Designing a minibinder against a Nocardia sigma factor-like protein

The starting design is an 89-residue minibinder that meets its target with three helices and a loop. The target is a sigma factor-like helix-turn-helix DNA-binding protein from Nocardia, possibly just one domain of it. Every structure and outcome here is computed, and nothing has been measured.

Target sequence: MIKRQLAEVLTGLTDREARVIALRFGLDGADPKTLDEIGKTYGFSRERARQIEAKGMAKLRRPGRVKALEGLLG

Starting design: PSDEEIEEYLEDVYYIGFILVGNVKKLKRGEKIKASEEMLKFVLRGFLKLAERAIRVARKLLKRMPGSKLVKAYIKAFKKYYEIIKKAV

Here is the predicted structure of the unmutated complex.
């Protein structure tokens, strides 16, 4: 098997965090999903899906990335 | 959605794009990445659609906040990400 998990593209995230974020933002090629739909897919609450998304997004906000946007504001 | 919710959405898209462009730059430098090139391109094609949506949302917000340097910066970043990524897919 040659396919990689989404977490290998979105480095630093768990597989679940990467999957939730990909579904949320449509990175899997389909239309973006609501948190309710993601929760139904995985068998957990909308609030749990929100917590997973928030945790994954916090990991993506590493300091070096903020510096790049500040340069554009500049 | 509120203006703050829209700004949070744009910020999230910005960070996703930053990571993906980082992977594209690694490949251009001849560096190895964990993901296969096939998987990366699949995700990159999804991001092109996301960036188009994010630009439309940001332009709508900019009409309500025409002096917003932050929203203008997001639009500029998304256009830059779009061009870099389009060449890589």
């Amino acid at each position: 098997m040659i396919k990689r998990q989404l977490a290998e593209v979105l480095t630093g995230l768990t597989d679940r965090e990467a999957r939730v974020i990909a579904l949320r933002f449509g990175l899997d090629g389909a239309d973006p999903k609501t948190l309710d739909e993601i929760g139904k897919t995985y068998g957990f609450s909308r609030e749990r899906a929100r917590q997973i998304e928030a945790k994954g997004m916090a990991k993506l906000r590493r300091p070096g990335r903020v510096k790049a946007l500040e340069g554009l504001l500049g | 959605p509120s203006d703050e919710e829209i700004e949070e959405y744009l910020e999230d898209v910005y960070y996703i794009g930053f990571i993906l462009v980082g992977n594209v730059k690694k490949l251009k430098r001849g560096e190895k990445i964990k993901a296969s090139e096939e998987m990366l391109k699949f995700v990159l094609r999804g991001f092109l659609k996301l960036a188009e949506r994010a630009i439309r949302v940001a332009r709508k917000l900019l009409k309500r906040m025409p002096g917003s340097k932050l929203v203008k910066a997001y639009i500029k970043a998304f256009k830059k990400y779009y061009e870099i990524i389009k060449k890589a897919v």

The binder's first helix lies across the target's F25, M57, L60 and R61, with binder D12 forming a salt bridge to that arginine. The following loop passes over target E8 and V9. The second helix runs from target Q5 and L6 to target F25 and the loop beyond it, and the third reaches target L69 and L73. Each mutant is compared with the parent, meaning the best design so far, and all substitutions are in the binder.

Q: What happens with E11P in the first helix and A35T in the loop?

A: The pair is expected to hurt badly. In the parent, E11 only grazes target R61, while A35 rests against target E8 and V9. The mutant cannot be placed on the target with any confidence. Proline may disrupt the helix, since it lacks a backbone hydrogen bond donor, and threonine may crowd the loop, but their effects cannot be separated.

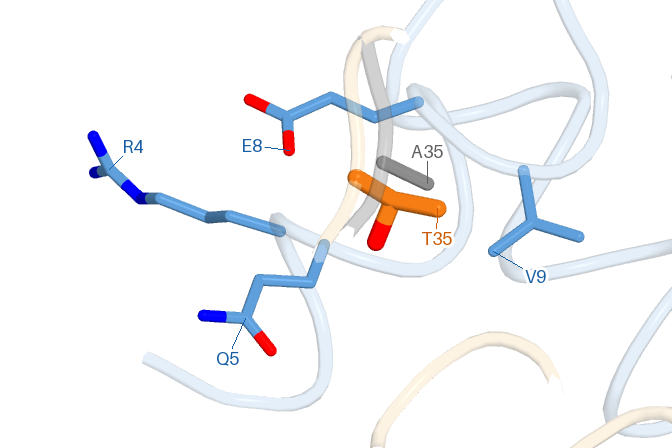
A35T, with the old side chain in gray, the new one in orange, and target R4, Q5, E8 and V9 in blue. These views use one predicted model apiece and draw its polar contacts as dashes; a bond that most other predictions lack is treated as absent in the text.

Q: What does F18M do in the first helix?

A: It is expected to make little difference. The phenylalanine lies against target A68, and the methionine leans on target R65 instead. A flexible nonpolar chain seems to be a fair exchange for the ring, and the parent keeps F18.

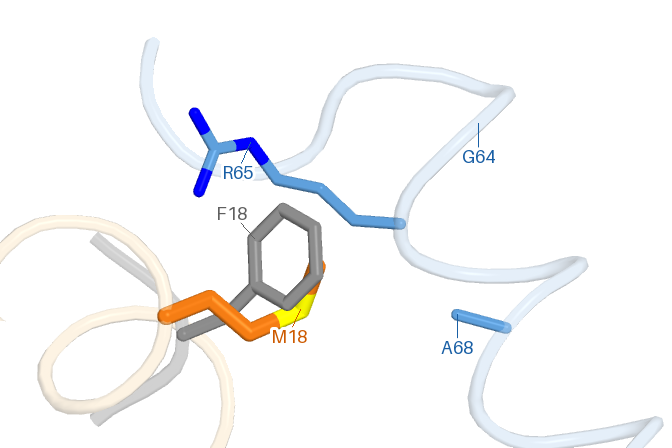
F18M beside target G64, R65 and A68.

Q: How does the second helix take F47D?

A: This is expected to hurt a great deal. F47 makes a hydrophobic contact with L27 in a target loop, which the aspartate hardly reaches. The likely cost is both the lost packing and a charge placed beside a leucine that offers it no partner.

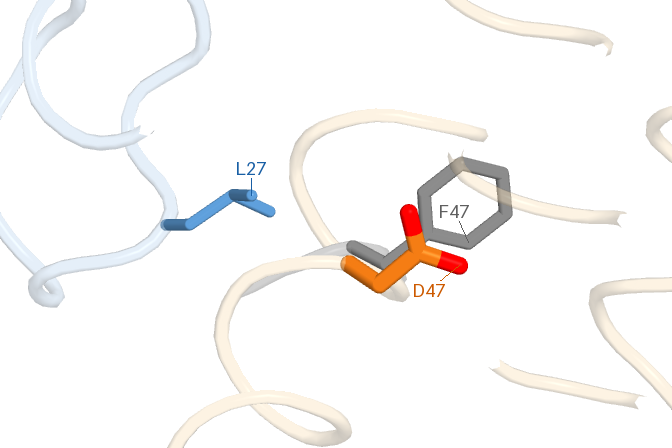
F47D and target L27.

Q: What about A35N in the loop?

A: Asparagine is expected to hurt. It gives up alanine's contacts with target E8 and V9 and meets target Q5 instead. A small side chain may be what lets the loop sit close to that stretch of target helix, which would also fit the mutant containing A35T.

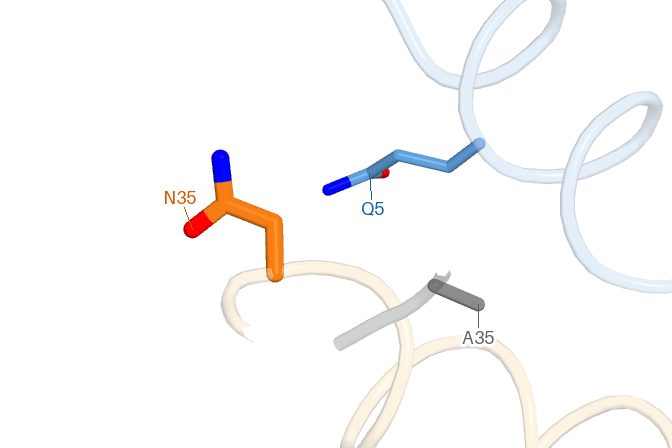
A35N near target Q5, with the old binder laid onto the new pose.

Q: What comes of F42L in the second helix?

A: Little change is expected. The ring rests on target D28, whereas the shorter leucine only brushes target L27 and D28. This contact appears to contribute little in the starting design, perhaps because a charged loop residue offers little nonpolar surface. F42 stays.

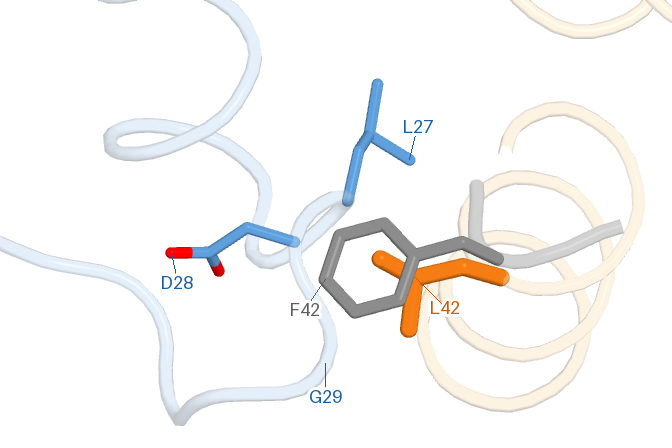
F42L alongside target L27, D28 and G29.

Q: And Y74I, in the third helix?

A: This mutant is expected to bind about as well as the parent. The tyrosine sits against target L69, and isoleucine keeps only a glancing contact there. Meanwhile binder A73 picks up target L72, which may offset the loss. The substitution is not kept.

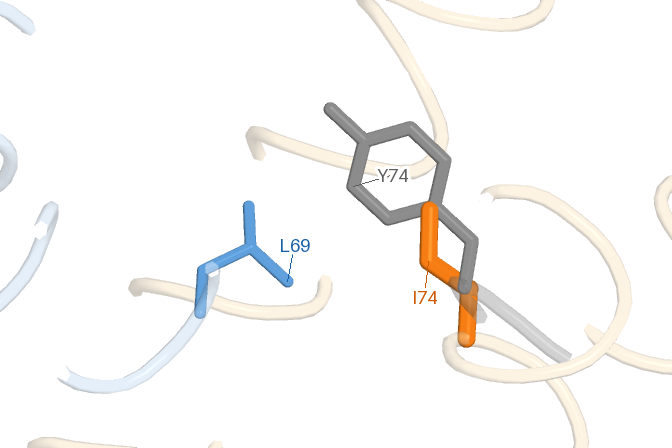
Y74I next to target L69.

Q: How does Y15L fare in the first helix?

A: The expected effect is neutral. Leucine retains the tyrosine's contacts with target L60, R61 and R65 and adds target M57. The position apparently needs neither a ring nor a hydroxyl, and touching more of the target is not automatically a gain. The starting design is still the parent.

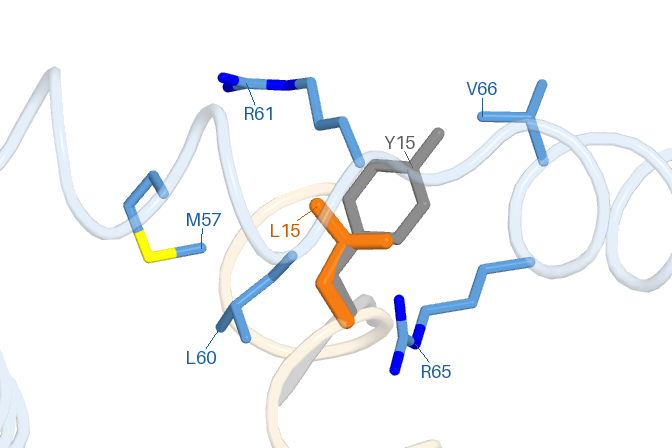
Y15L among target M57, L60, R61, R65 and V66.

Q: What does M39D do to the second helix?

A: It is expected to help, and this mutant becomes the parent. The methionine lies against target Q5 and L6. The aspartate instead settles against target R4, forms a salt bridge with it, and hydrogen bonds to the backbone of target Q5. Its neighbors join in: binder E38 also pairs with target R4, F42 touches the same arginine, and V43 gains target L27. Unlike the aspartate at position 47, this one finds a positive charge and a hydrogen bond donor, which probably explains the difference.

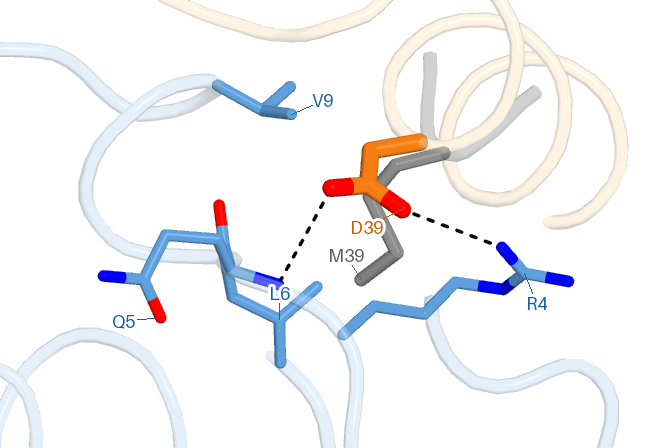
M39D with target R4, Q5, L6 and V9.

Q: Further along that helix, what follows from L50K?

A: Lysine is expected to hurt severely. L50 is one of several binder side chains gathered around target F25, and after the substitution no reliable bound arrangement emerges. A plausible reading is that this hydrophobic cluster cannot accommodate a charge that would have to shed its water.

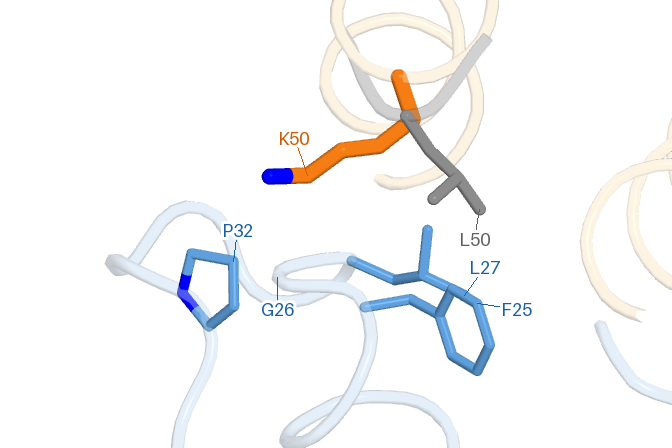
L50K near target F25, G26, L27 and P32.

Q: What if K34L in the loop is combined with A73R in the third helix?

A: Together they are expected to leave binding much as it is. Leucine touches target E8, as the lysine does. Arginine gives up alanine's contact with target L73 and finds no lasting replacement. That contact looks dispensable, although the two substitutions could be offsetting each other. Neither is carried forward.

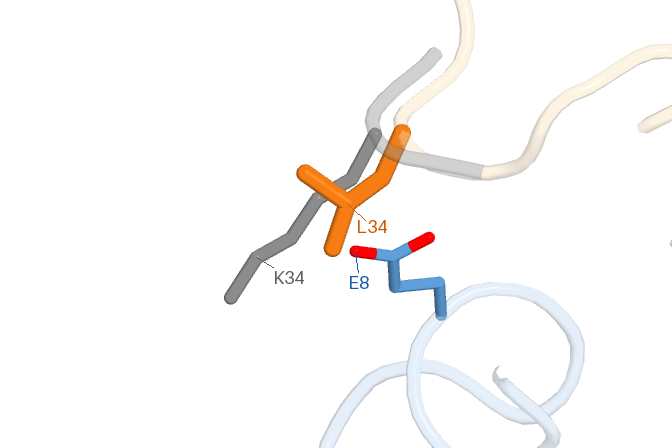
K34L beside target E8.

Q: How do Y15F and N23H act together in the first helix?

A: They are expected to help, and both enter the parent alongside D39. Y15 touches target R61 and R65; phenylalanine keeps both and adds target A68 and L69. Histidine preserves the asparagine's hydrogen bond to the backbone of target V9 and also lies against that valine. Elsewhere, binder E11 gains target R61 and binder A73 gains target L72. Each substitution seems to add nonpolar contact while keeping what is already there, but neither is tested alone, so the credit belongs to the pair.

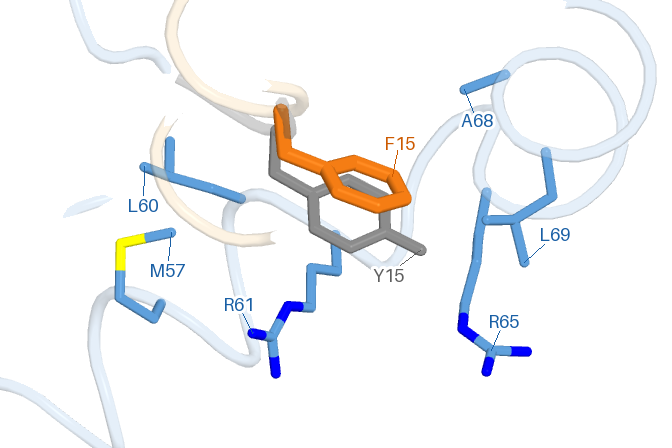
Y15F among target M57, L60, R61, R65, A68 and L69.

Q: Back in the loop, what is the effect of K34I?

A: It is expected to hurt sharply. Isoleucine still touches target E8, and the visible changes lie elsewhere. Binder D39 loses its hydrogen bond to target Q5, F42 leaves target R4, and V43 leaves target L27, although Y14 gains a hydrogen bond to the backbone of target L72. Leucine is tolerated here, albeit in an earlier parent and alongside A73R, so losing the charge is an unlikely explanation by itself. Isoleucine branches right next to the backbone, which may reshape the loop and shift the second helix.

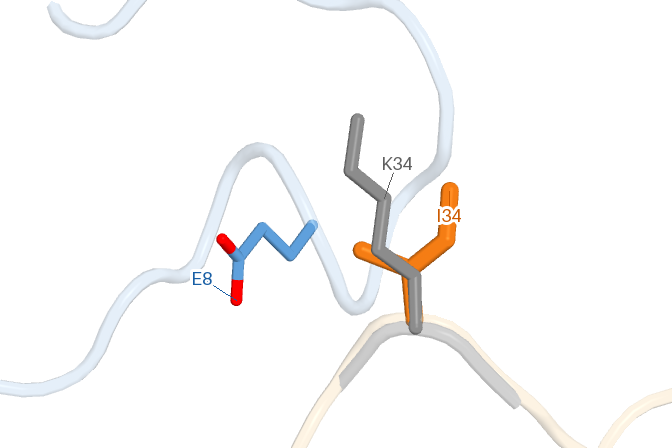
K34I beside target E8.

Q: What do D39S and F42R bring to the second helix?

A: The combination is expected to hurt. Serine touches target Q5 and hydrogen bonds to it, but the salt bridges from binder D39 and E38 to target R4 both vanish. The new arginine meets target I2 in place of the ring's contacts with target R4 and D28, and binder I16 gains target L27. Letting go of target R4 is the likely cost. Either substitution could contribute, since one removes a negative charge near it and the other adds a positive one.

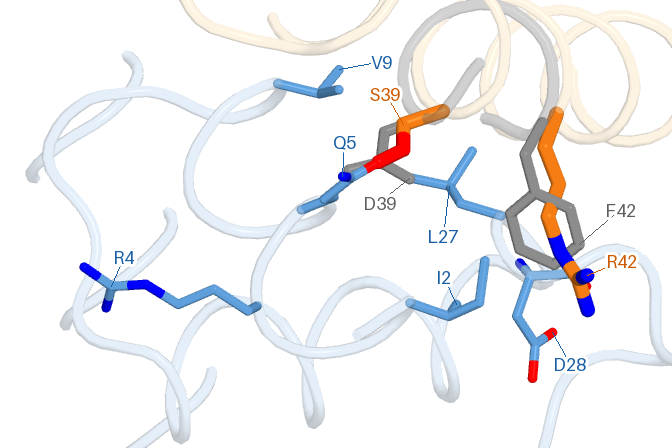
D39S and F42R with target I2, R4, Q5, V9, L27 and D28.

Q: Where does Y9R in the first helix, with A35P in the loop, leave the design?

A: This pair is expected to hurt greatly. Proline keeps alanine's contacts with target E8 and V9. Arginine abandons the tyrosine's place on target F25 and forms a salt bridge with target E53, but it also comes near the positive target R24. Binder E11 loses target R61, while binder Y14 loses target L72 and moves its hydrogen bond from the backbone of target A68 to that of L69. This mutant alone cannot tell us which substitution is responsible.

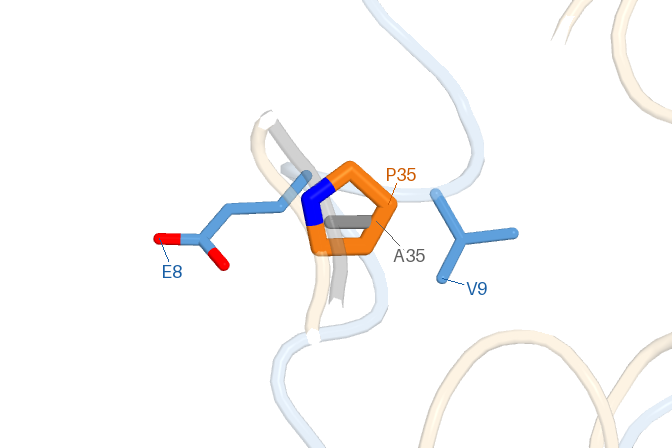
A35P against target E8 and V9.

Q: Suppose Y9R is paired with K80R in the third helix?

A: Again the pair is expected to hurt badly. Position 80 has no stable contact with the target as either lysine or arginine. Binder R9 does stay against target F25 this time, but it sits near the like charge of target R24, and binder R53 loses its hydrogen bond to the backbone of target F25. Suspicion falls on position 9.

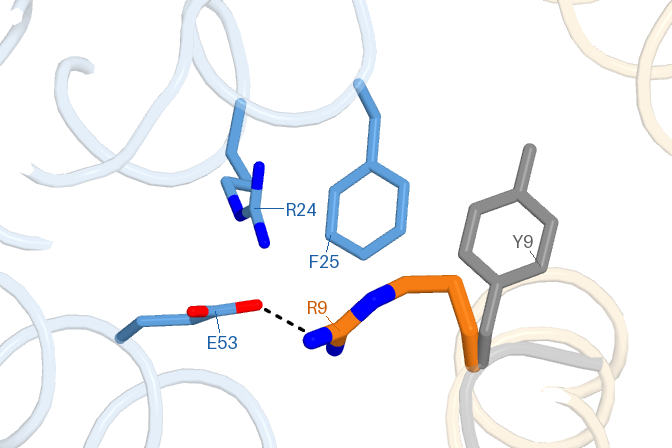
Y9R with target R24, F25 and E53.

Q: What does Y9R do by itself?

A: Alone, it is still expected to hurt severely. Where tyrosine rests against target F25, arginine only skims target F25 and E53. This substitution is therefore enough to account for both preceding losses, though that does not show A35P or K80R to be harmless. The arginine sits differently in each mutant, which suggests that the common problem is the loss of an uncharged aromatic partner for target F25.

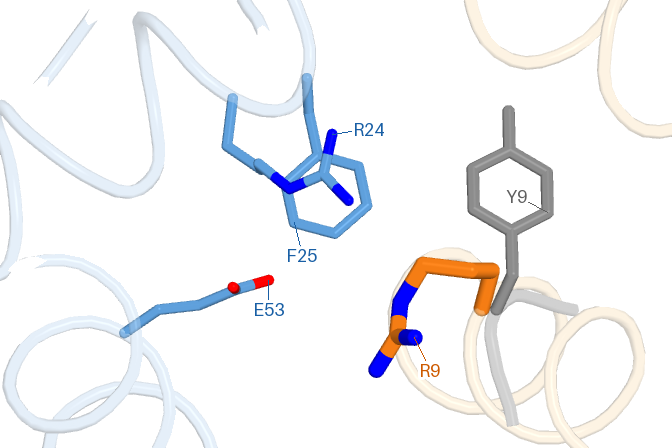
Y9R beside target R24, F25 and E53.

Q: What results from E8K and Y14F in the first helix?

A: No appreciable change is expected. Binder E8 only grazes target R61, and lysine puts a like charge near that arginine, while binder E11 loses its contact with it. Phenylalanine keeps the tyrosine's contacts with target A68 and L72 but lacks its hydrogen bond to the backbone of target A68. The ring seems to matter more than the hydroxyl, as far as a paired change can show. Neither substitution is kept.

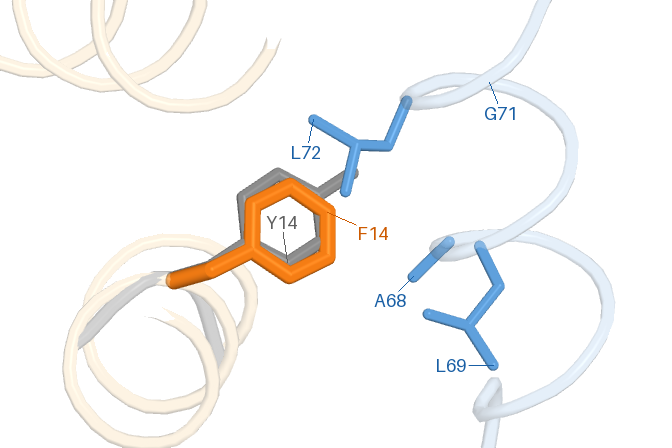
Y14F near target A68, L69, G71 and L72.

The best design overall carries Y15F, N23H and M39D. It is predicted to bind better than the starting design, and its interface is modelled with confidence.

Final design: PSDEEIEEYLEDVYFIGFILVGHVKKLKRGEKIKASEEDLKFVLRGFLKLAERAIRVARKLLKRMPGSKLVKAYIKAFKKYYEIIKKAV

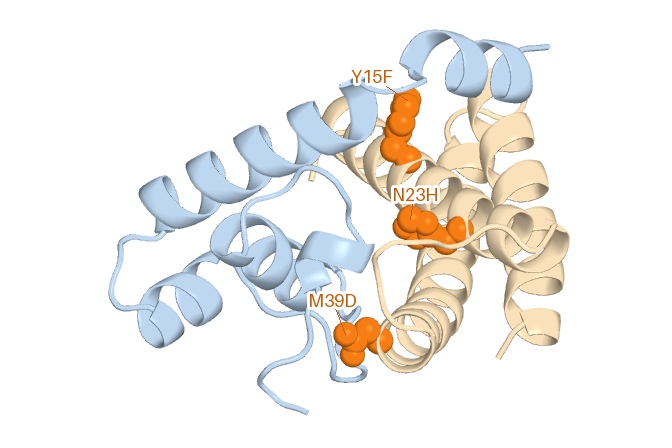
The whole final complex, with the target in pale blue, the binder in pale orange, and the side chains changed by Y15F, N23H and M39D as orange spheres.

The predictions favor a binder that covers target F25 and L27 with uncharged, largely hydrophobic side chains. Binder Y9, V13, I16 and L50 surround the phenylalanine, while V43 and F47 meet the leucine. They also favor acidic side chains at binder positions 38 and 39, facing target R4. In the first helix they prefer F15 and H23 together, the former spanning target R61 to L69 and the latter holding target V9 through both packing and a backbone hydrogen bond.

There appears to be room for other nonpolar side chains at binder positions 14, 18, 42 and 74, though those tried bring no predicted gain. The loop looks less forgiving, and the predictions favor keeping a small alanine at 35 and avoiding isoleucine at 34. They also argue against the mutant that puts proline in the first helix and threonine in the loop, and against changes that release target R4. Their most consistent warning is against trading the ring or leucine at binder positions 9, 47 and 50 for a charge.